# Side-chain substitutions in a nanobody designed against ribosomal protein bL25

The starting design was a 123-residue nanobody (VHH) modelled against the large ribosomal subunit protein bL25 from Chloroflexota. It lay across the target's β-strands, with CDR3 reaching toward an adjoining loop and helix.

Target sequence: MDTLELKAEVRQTGKGHAKNLRKQGLVPVVMYGQGTDADLLQIDARSLTRVMDEAGTHQLVALKVGRKRPVMALAREIQRDSITRQYLHVDFFKVKMDEKVTASVPLEMVGEAPAVADLGGVLTQGLDQLEIECLPNDLVSSIEVNIENLKEFNDSITVADLAVPEAITILSDPSSMVVKIEAPRKEEELEAAEGEIEAGAEPEVITEARDEEE

Starting nanobody: EVQVVESGGGLVQPGGSLRLSCAASGFISSSSRTFFAWYRQAPGNQHERVAIIAYDGDASYPDSVKGRFTISRDNAKNTGYLQMNSLKSEDTAVYYCARIIIDFDLLERNDYWGQGTQVTVSS

The two are predicted to dock like this:
Amino acid sequence: MDTLELKAEVRQTGKGHAKNLRKQGLVPVVMYGQGTDADLLQIDARSLTRVMDEAGTHQLVALKVGRKRPVMALAREIQRDSITRQYLHVDFFKVKMDEKVTASVPLEMVGEAPAVADLGGVLTQGLDQLEIECLPNDLVSSIEVNIENLKEFNDSITVADLAVPEAITILSDPSSMVVKIEAPRKEEELEAAEGEIEAGAEPEVITEARDEEE
Amino acid sequence: EVQVVESGGGLVQPGGSLRLSCAASGFISSSSRTFFAWYRQAPGNQHERVAIIAYDGDASYPDSVKGRFTISRDNAKNTGYLQMNSLKSEDTAVYYCARIIIDFDLLERNDYWGQGTQVTVSS
Repeated sequence: MDTLELKAEVRQTGKGHAKNLRKQGLVPVVMYGQGTDADLLQIDARSLTRVMDEAGTHQLVALKVGRKRPVMALAREIQRDSITRQYLHVDFFKVKMDEKVTASVPLEMVGEAPAVADLGGVLTQGLDQLEIECLPNDLVSSIEVNIENLKEFNDSITVADLAVPEAITILSDPSSMVVKIEAPRKEEELEAAEGEIEAGAEPEVITEARDEEE
Repeated sequence: EVQVVESGGGLVQPGGSLRLSCAASGFISSSSRTFFAWYRQAPGNQHERVAIIAYDGDASYPDSVKGRFTISRDNAKNTGYLQMNSLKSEDTAVYYCARIIIDFDLLERNDYWGQGTQVTVSS
């Protein structure tokens, strides 16, 4: 199947809470955008998990609400249980195919850096996602970063160095570092008192952060 | 209980500007998603949504007002705004604010409407 699709049903108002819905294997979601009213829907939890694990917030999903024609959407907000990692609810933004959208897409390193393979350098990644703007049909699942030209310690790639398809506009700061090769910690030489300078050894700690909505 | 009060309507000449406010009050749970929308209705016409803004700031407009109207929201004040520029006589209508609330714990959508504010564009 070439298109990620989710079947959704309009949520009927009634007794019960989200915990009961999830016990039935369903996840509440909202769909908004394109001047339509916000719609409360429900989606099968297994189907949602399979699709969202691939799509994240950067790949279009076709939402089929009841018997209507599918609409194209992007996930904008995803809430998961902090312990079980089960999806609690998802916000889908309904897209118009002739209007630009913004998305955050993964950066994927391709190739092998000579500074790592030949010199024992350490690859440090600054950004793992790129903020872009494009038409929905021009969305990509990732942006490849070729590291084969990183031949020496302290060689780096910034956002400004990235090549993207012409239809895509990069929104991330062009000066932001994507990857850098750092020298390994040098074992002390017995004779020479060379400065133990590992420039930029840990300029930033990259952690997986959950965005807090509010 | 959620309450919605519009303000900022009035009489203005063609080409003028007005800014409508939509003050919302009442408890909103952290499990909710909230939207502000503006509708208008002139005598003899169906009501028309002229702007909607989502909790994340995403806004949309019909072609009849795009480029002239701007919706915004101030989450700290729980208030939505509609900036109307380059007003025309056909913009004359009663303008209504709607506060749309989706509660993920109660699995409910509730729309709360204000009483309306008159906007008149005439020389």

Numbering runs sequentially along each chain and does not follow an antibody scheme. In CDR1, Arg33 formed a salt bridge with target Asp91, and Phe35 rested against target Tyr32 and Ala38. CDR2 gathered around that same tyrosine, while framework Arg49 paired with target Asp37. In CDR3, Phe104 covered target Pro28, Val29, Val30, Leu40 and His89, Leu107 sat against the helix, and Arg109 also reached target Asp37.

All structures and binding outcomes here are computational estimates, and none has been measured.

## Tyrosine in place of Arg33

Predicted binding deteriorated sharply with tyrosine in place of the binder's Arg33. The arginine had paired with Asp91 on a target strand, a salt bridge that a neutral ring cannot make. The variant could not be placed reliably on the target, so blaming that loss is an inference. The starting design was kept.

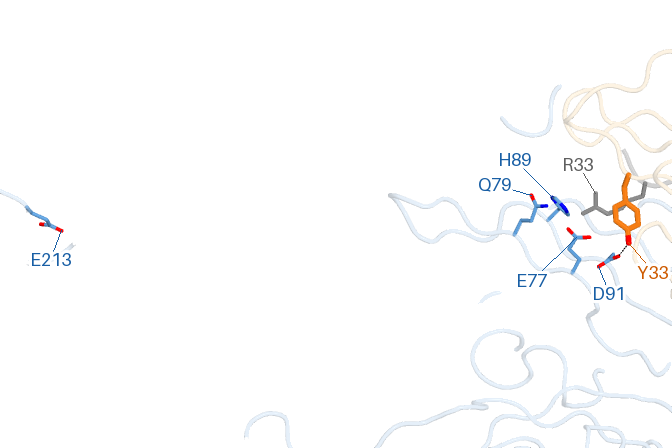
Tyrosine in place of Arg33 near target Glu77, His89 and Asp91, with the old side chain gray, the new one orange and target residues blue. The close-ups each come from a single predicted structure, whose polar contacts are dashed; the description keeps to bonds found in a majority of the models.

## Arginine in place of Tyr55

The variant with arginine in place of Tyr55, in CDR2, gained predicted affinity. Tyrosine had leaned on target Tyr32 and hydrogen-bonded to target Asp91. Arginine instead formed a salt bridge with target Glu77, suggesting that a positive charge suited this acidic patch.

Nearby, binder Asp58 took over from Asp56 in hydrogen-bonding to target Tyr32, binder Phe35 reached target Val30, and binder Ser60 lost its bond to target Gly35. This became the best design so far.

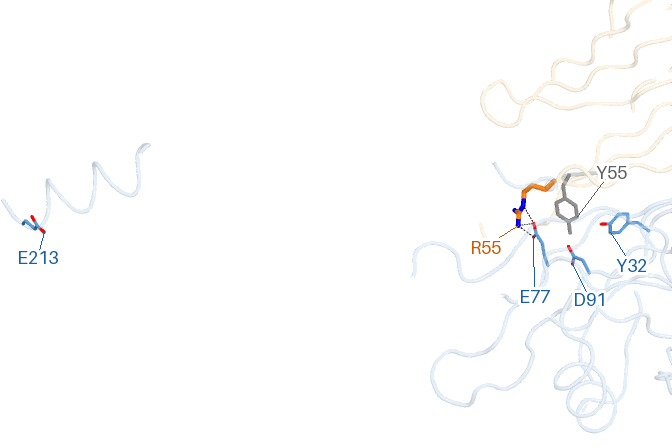
Arginine in place of Tyr55, with target Tyr32, Glu77 and Asp91.

## Aspartate in place of Leu107

Taken on its own, aspartate in place of Leu107 appeared to disfavor binding in the model. This CDR3 leucine had nestled among target Arg11, His17, Ala18, Leu21 and Pro28. Aspartate formed a salt bridge with Arg11 and touched the target loop at Thr13 and Gly16, but left the helix uncovered. The charge pair probably could not repay the lost nonpolar packing, and leucine stayed.

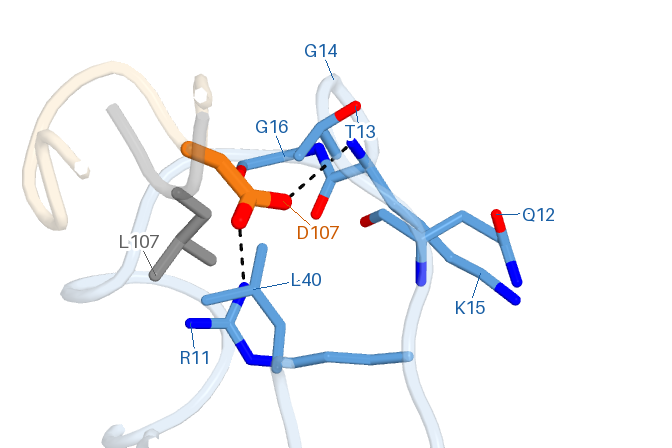
Aspartate in place of Leu107, beside the target loop from Arg11 to Gly16.

## Lysine in place of Asp58

Predicted affinity was compromised by lysine in place of Asp58, in CDR2. In the best design so far, the aspartate hydrogen-bonded to target Tyr32 and formed a salt bridge with target Arg76. Lysine still lay against target Arg76 and Phe93 but made neither polar interaction, and its positive charge was presumably a poor match for the arginine. Aspartate was retained.

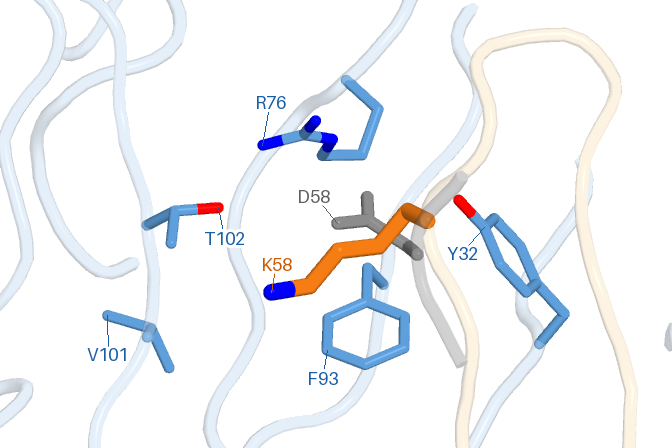
Lysine in place of Asp58, with target Tyr32, Arg76 and Phe93.

## Tyrosine in place of Arg109

Modelled binding fell steeply with tyrosine in place of Arg109. This CDR3 arginine had hydrogen-bonded to the backbone of target Asp37 and Ala38, while its own backbone bonded to target Thr13. A rigid ring probably cannot reproduce arginine's reach and spread of hydrogen-bond donors, although no dependable bound structure emerged to check this. The substitution was dropped.

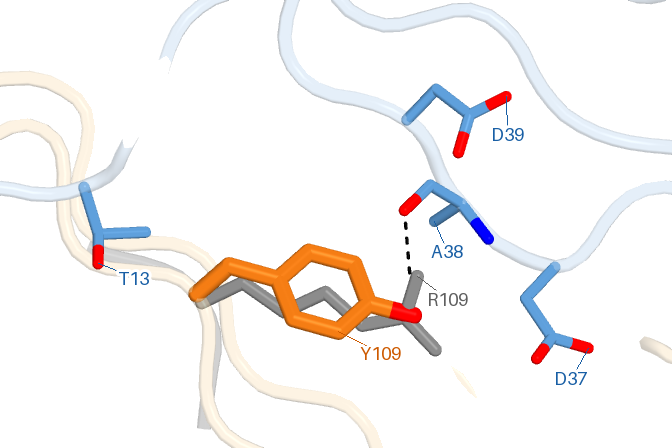
Tyrosine in place of Arg109, with target Thr13, Asp37 and Ala38.

## Alanine in place of Ser60

The variant carrying alanine in place of Ser60, in CDR2, was predicted to gain affinity. Serine had touched target Gly33 and hydrogen-bonded to the backbone of Gln34, whereas alanine simply fitted against both. Binder Arg49 also gained a bond to the backbone of target Gly33 and lost its packing against Gly35.

Burying a hydroxyl means stripping away its water, so a methyl group may have been the cheaper fit. Ala60 joined Arg55 in the best design so far.

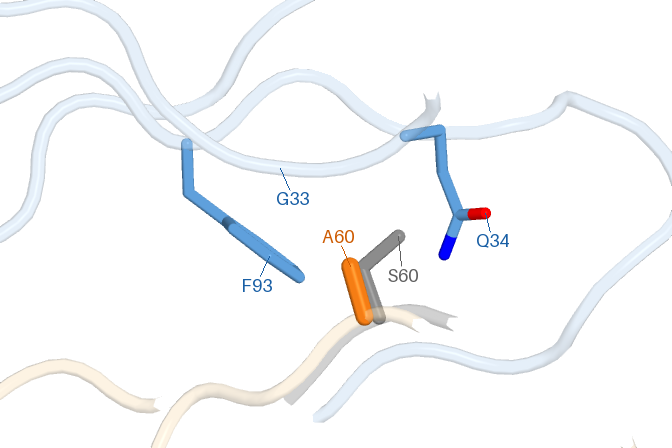
Alanine in place of Ser60, with target Gly33, Gln34 and Phe93.

## Leucine in place of Asp56

By itself, leucine in place of Asp56 appeared to favor binding in the prediction. The CDR2 aspartate had held a negative charge close to target Glu77, the partner of binder Arg55. Leucine rested against that glutamate instead. Relief of repulsion is a likely explanation, though the added packing may also have helped. Leu56 was carried forward with Arg55 and Ala60.

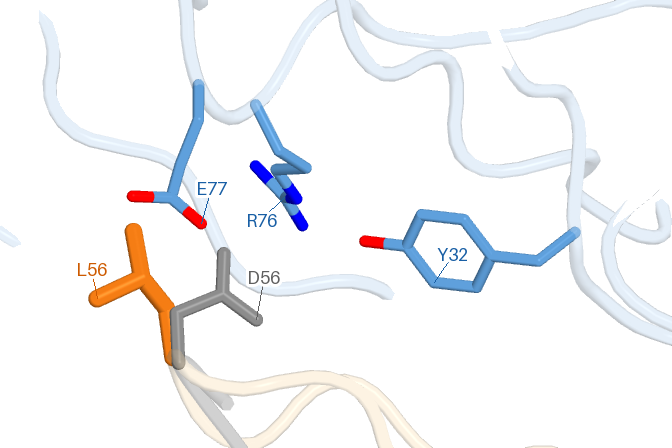
Leucine in place of Asp56, with target Tyr32, Arg76 and Glu77.

## Isoleucine in place of Leu107

Predicted affinity was essentially unaltered by isoleucine in place of the binder's Leu107. Isoleucine lost target Pro28 but kept Arg11, His17, Ala18 and Leu21, along with the backbone bond to Gly14. Contact with target Leu40 passed from binder Phe104 to Ile102. The site seemed to accept either aliphatic shape, and leucine was kept.

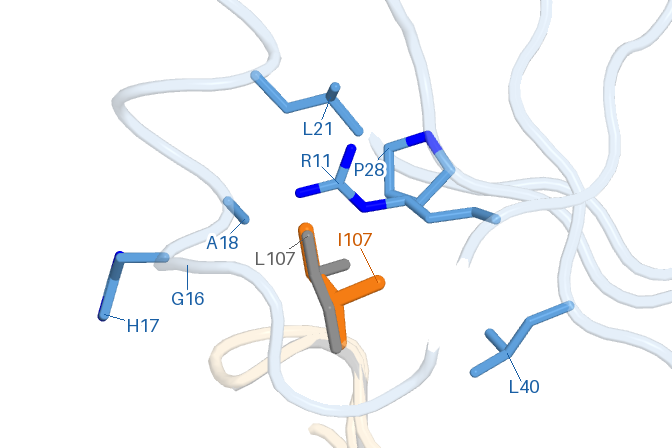
Isoleucine in place of Leu107, with target Arg11, His17, Ala18, Leu21 and Pro28.

## Tyrosine in place of Arg55

Computed binding deteriorated with tyrosine back in place of the binder's Arg55. The salt bridge to target Glu77 disappeared, and the ring only grazed that residue. This supported the value of the charge pair even with Leu56 now next to it in the binder, so arginine stayed.

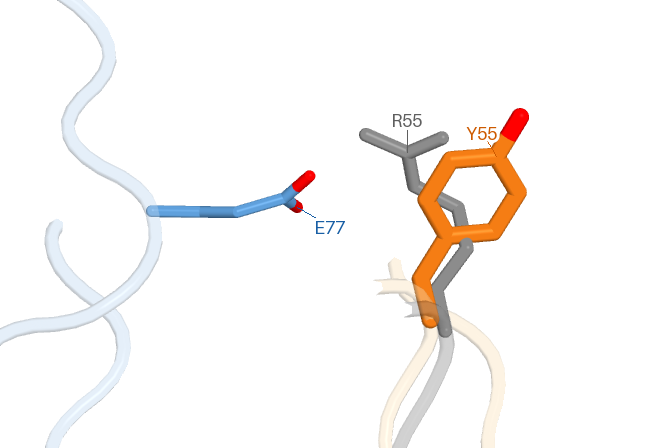
Tyrosine in place of Arg55, beside target Glu77.

## Glutamate in place of Arg33

The variant with glutamate in place of the binder's Arg33 lost predicted affinity. By this stage the arginine bridged both target Glu77 and Asp91, and glutamate put a like charge beside them. Binder Arg49, Ala60 and Phe104 also lost or shifted contacts.

Losing the positive charge could account for both substitutions at this position, though the contacts do not explain why tyrosine cost more in its earlier background. Arginine was retained.

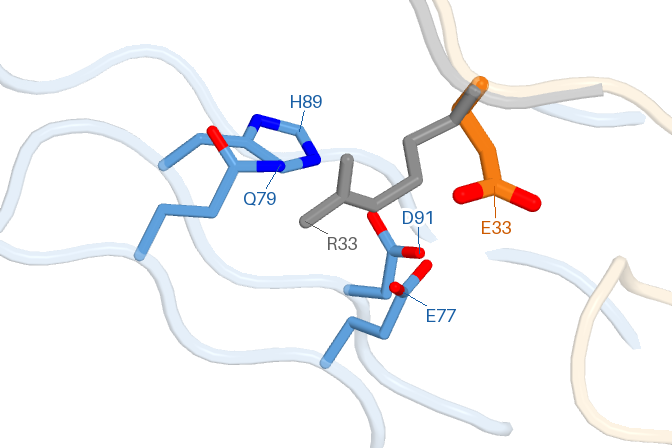
Glutamate in place of Arg33, with target Glu77, Gln79, His89 and Asp91.

## Glycine in place of Asp105

Taken alone, glycine in place of Asp105 appeared neutral for modelled binding. This CDR3 residue met target Ala18 through a hydrogen bond between backbones, which glycine preserved. The side chain therefore seemed dispensable, and the loss of binder Arg109's bond to target Thr13 carried no evident cost. The best design so far was unchanged.

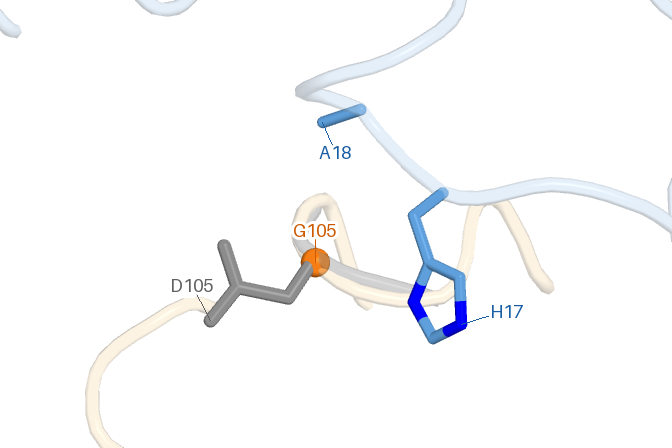
Glycine in place of Asp105, with target His17 and Ala18.

## Arginine in place of Tyr61

Expected affinity stayed about level with arginine in place of Tyr61, in CDR2. Tyrosine had only brushed target Gln34, and arginine found no lasting partner. Binder Arg49 lost its bonds to the target backbone and Ala60 slipped off target Gln34, apparently without penalty. The substitution was not adopted.

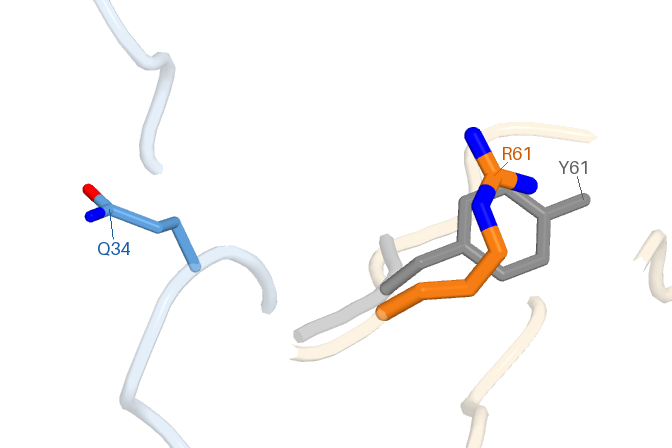
Arginine in place of Tyr61, near target Gln34.

## Threonine in place of Phe35

Binding was predicted to weaken with threonine in place of Phe35. The CDR1 ring had spanned target Val30, Tyr32 and Ala38, whereas threonine made no consistent contact. It was probably too short to cover this largely nonpolar surface, and new contacts from binder Ile102 and Phe104 did not make up the difference. Phenylalanine stayed.

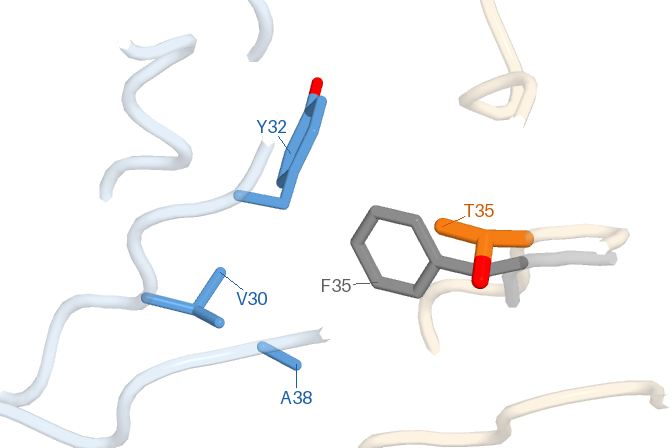
Threonine in place of Phe35, with target Val30, Tyr32 and Ala38.

## Glycine in place of Asp58

The variant with glycine in place of the binder's Asp58 lost affinity in the model. The binder backbone at positions 57 and 58 now hydrogen-bonded to target Tyr32, but the salt bridge with target Arg76 and the packing against Tyr32, Arg76 and Phe93 were gone. Together with the lysine result, this suggested that the aspartate side chain itself contributed, and it was kept.

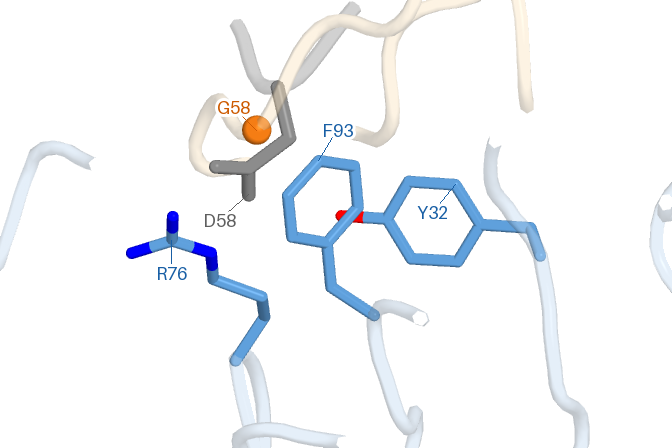
Glycine in place of Asp58, with target Tyr32, Arg76 and Phe93.

## Valine in place of Ile101

On its own, valine in place of Ile101 appeared to make little difference to predicted binding. Neither residue at this CDR3 position stayed in contact with the target, so trimming a carbon presumably left the interface undisturbed. Isoleucine remained.

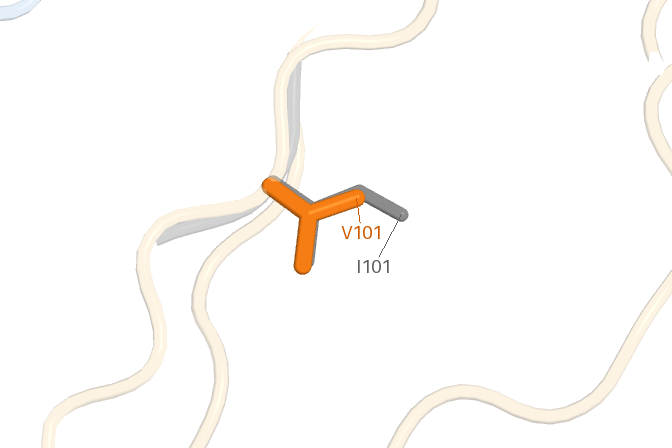
Valine in place of Ile101, with no target residue close enough to be drawn.

## Glutamate in place of Leu106

Computed affinity was much the same with glutamate in place of Leu106, in CDR3. Both residues merely skimmed target Gly14, Gly16 and His17, so the new charge could probably remain in water. The substitution was not carried forward.

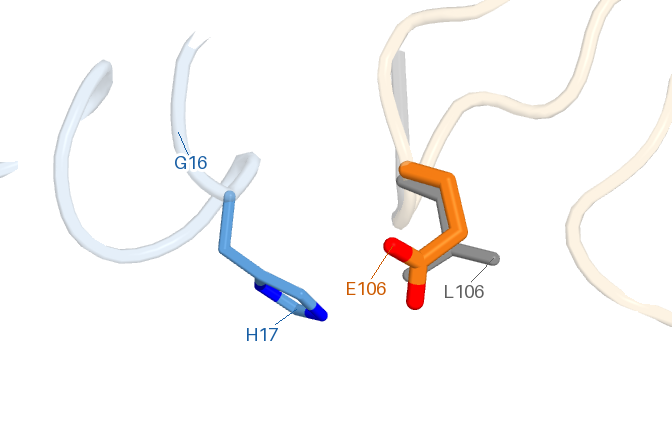
Glutamate in place of Leu106, near target Gly16 and His17.

## Glutamate in place of Arg109

Predicted binding declined with glutamate in place of the binder's Arg109. The backbone bond to target Thr13 survived, but the packing against target Asp37 and the bond to its backbone did not. A carboxylate cannot donate that hydrogen bond, and both replacements tried here pointed to a role for arginine's guanidinium group. Arginine stayed.

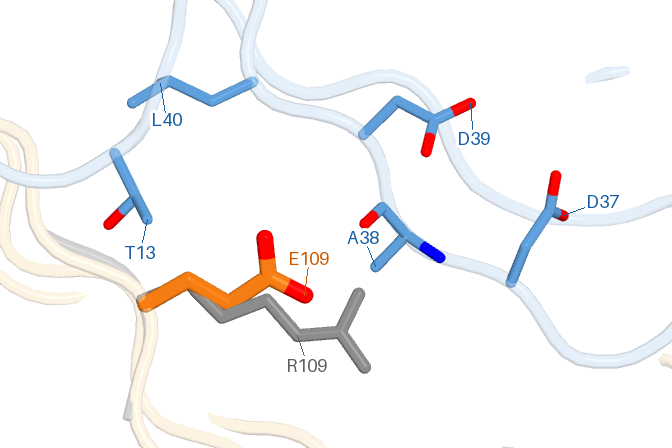
Glutamate in place of Arg109, with target Thr13, Asp37 and Ala38.

## Lysine in place of Leu107

The variant with lysine in place of the binder's Leu107 suffered a large loss of predicted affinity. Lysine touched target Arg11, Gly16, His17 and Leu21, but lost Ala18, Pro28 and the backbone bond to Gly14. Binder Ala60, Phe104 and Arg109 shed contacts too.

Like aspartate, lysine brought a charge into a partly nonpolar site, and it may have fared worse because it could not pair with target Arg11. Leucine was retained.

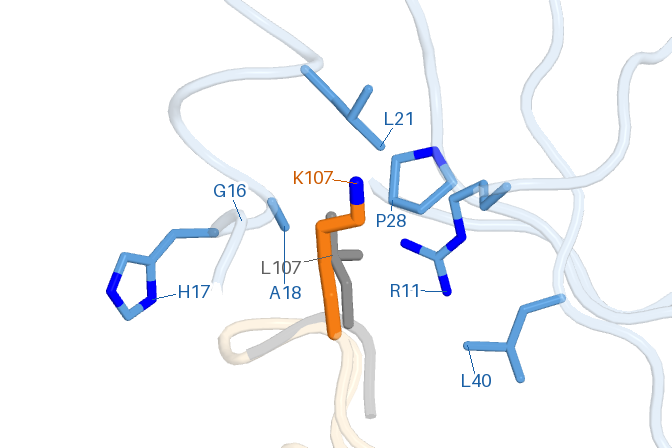
Lysine in place of Leu107, with target Arg11, His17, Ala18, Leu21 and Pro28.

## The design with Arg55, Leu56 and Ala60

The best design overall had arginine in place of Tyr55, leucine in place of Asp56 and alanine in place of Ser60, all in CDR2. It was predicted to bind far better than the start, with moderate confidence in the modelled interface.

Final nanobody: EVQVVESGGGLVQPGGSLRLSCAASGFISSSSRTFFAWYRQAPGNQHERVAIIARLGDAAYPDSVKGRFTISRDNAKNTGYLQMNSLKSEDTAVYYCARIIIDFDLLERNDYWGQGTQVTVSS

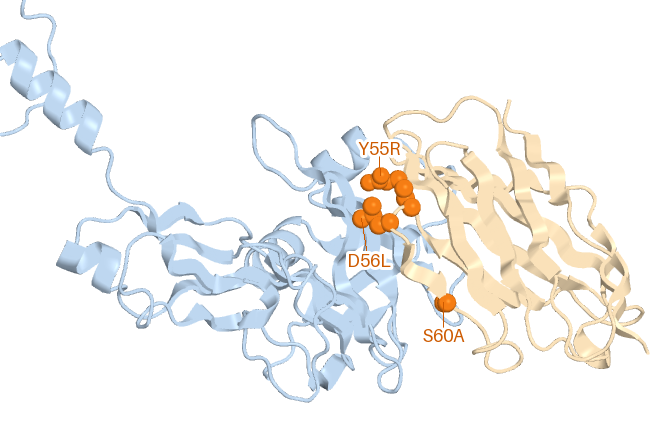
The whole final complex, with the target pale blue, the binder pale orange and the side chains of Arg55, Leu56 and Ala60 as orange spheres.

## What this target wants from a binder

The predictions favored charges matched locally to the target's strands: binder Arg33 facing target Glu77 and Asp91, Arg55 facing target Glu77, and Asp58 facing target Arg76 and Tyr32. An uncharged leucine suited binder position 56. Along the target loop from Gly33 to Ala38, they favored a small alanine at binder position 60 and a hydrogen-bonding arginine at 109.

They also favored nonpolar bulk, with the binder's Phe35 over target Val30 and Tyr32, and leucine or isoleucine at 107 against the helix. Binder Phe104 made broad contact but was never varied, while positions 61, 101, 105 and 106 each tolerated the substitution tried.

By these predictions, a binder should avoid an acid beside target Glu77 or Asp91, either charge at position 107, a much smaller side chain at 35, and the loss of Arg33, Arg55, Asp58 or Arg109.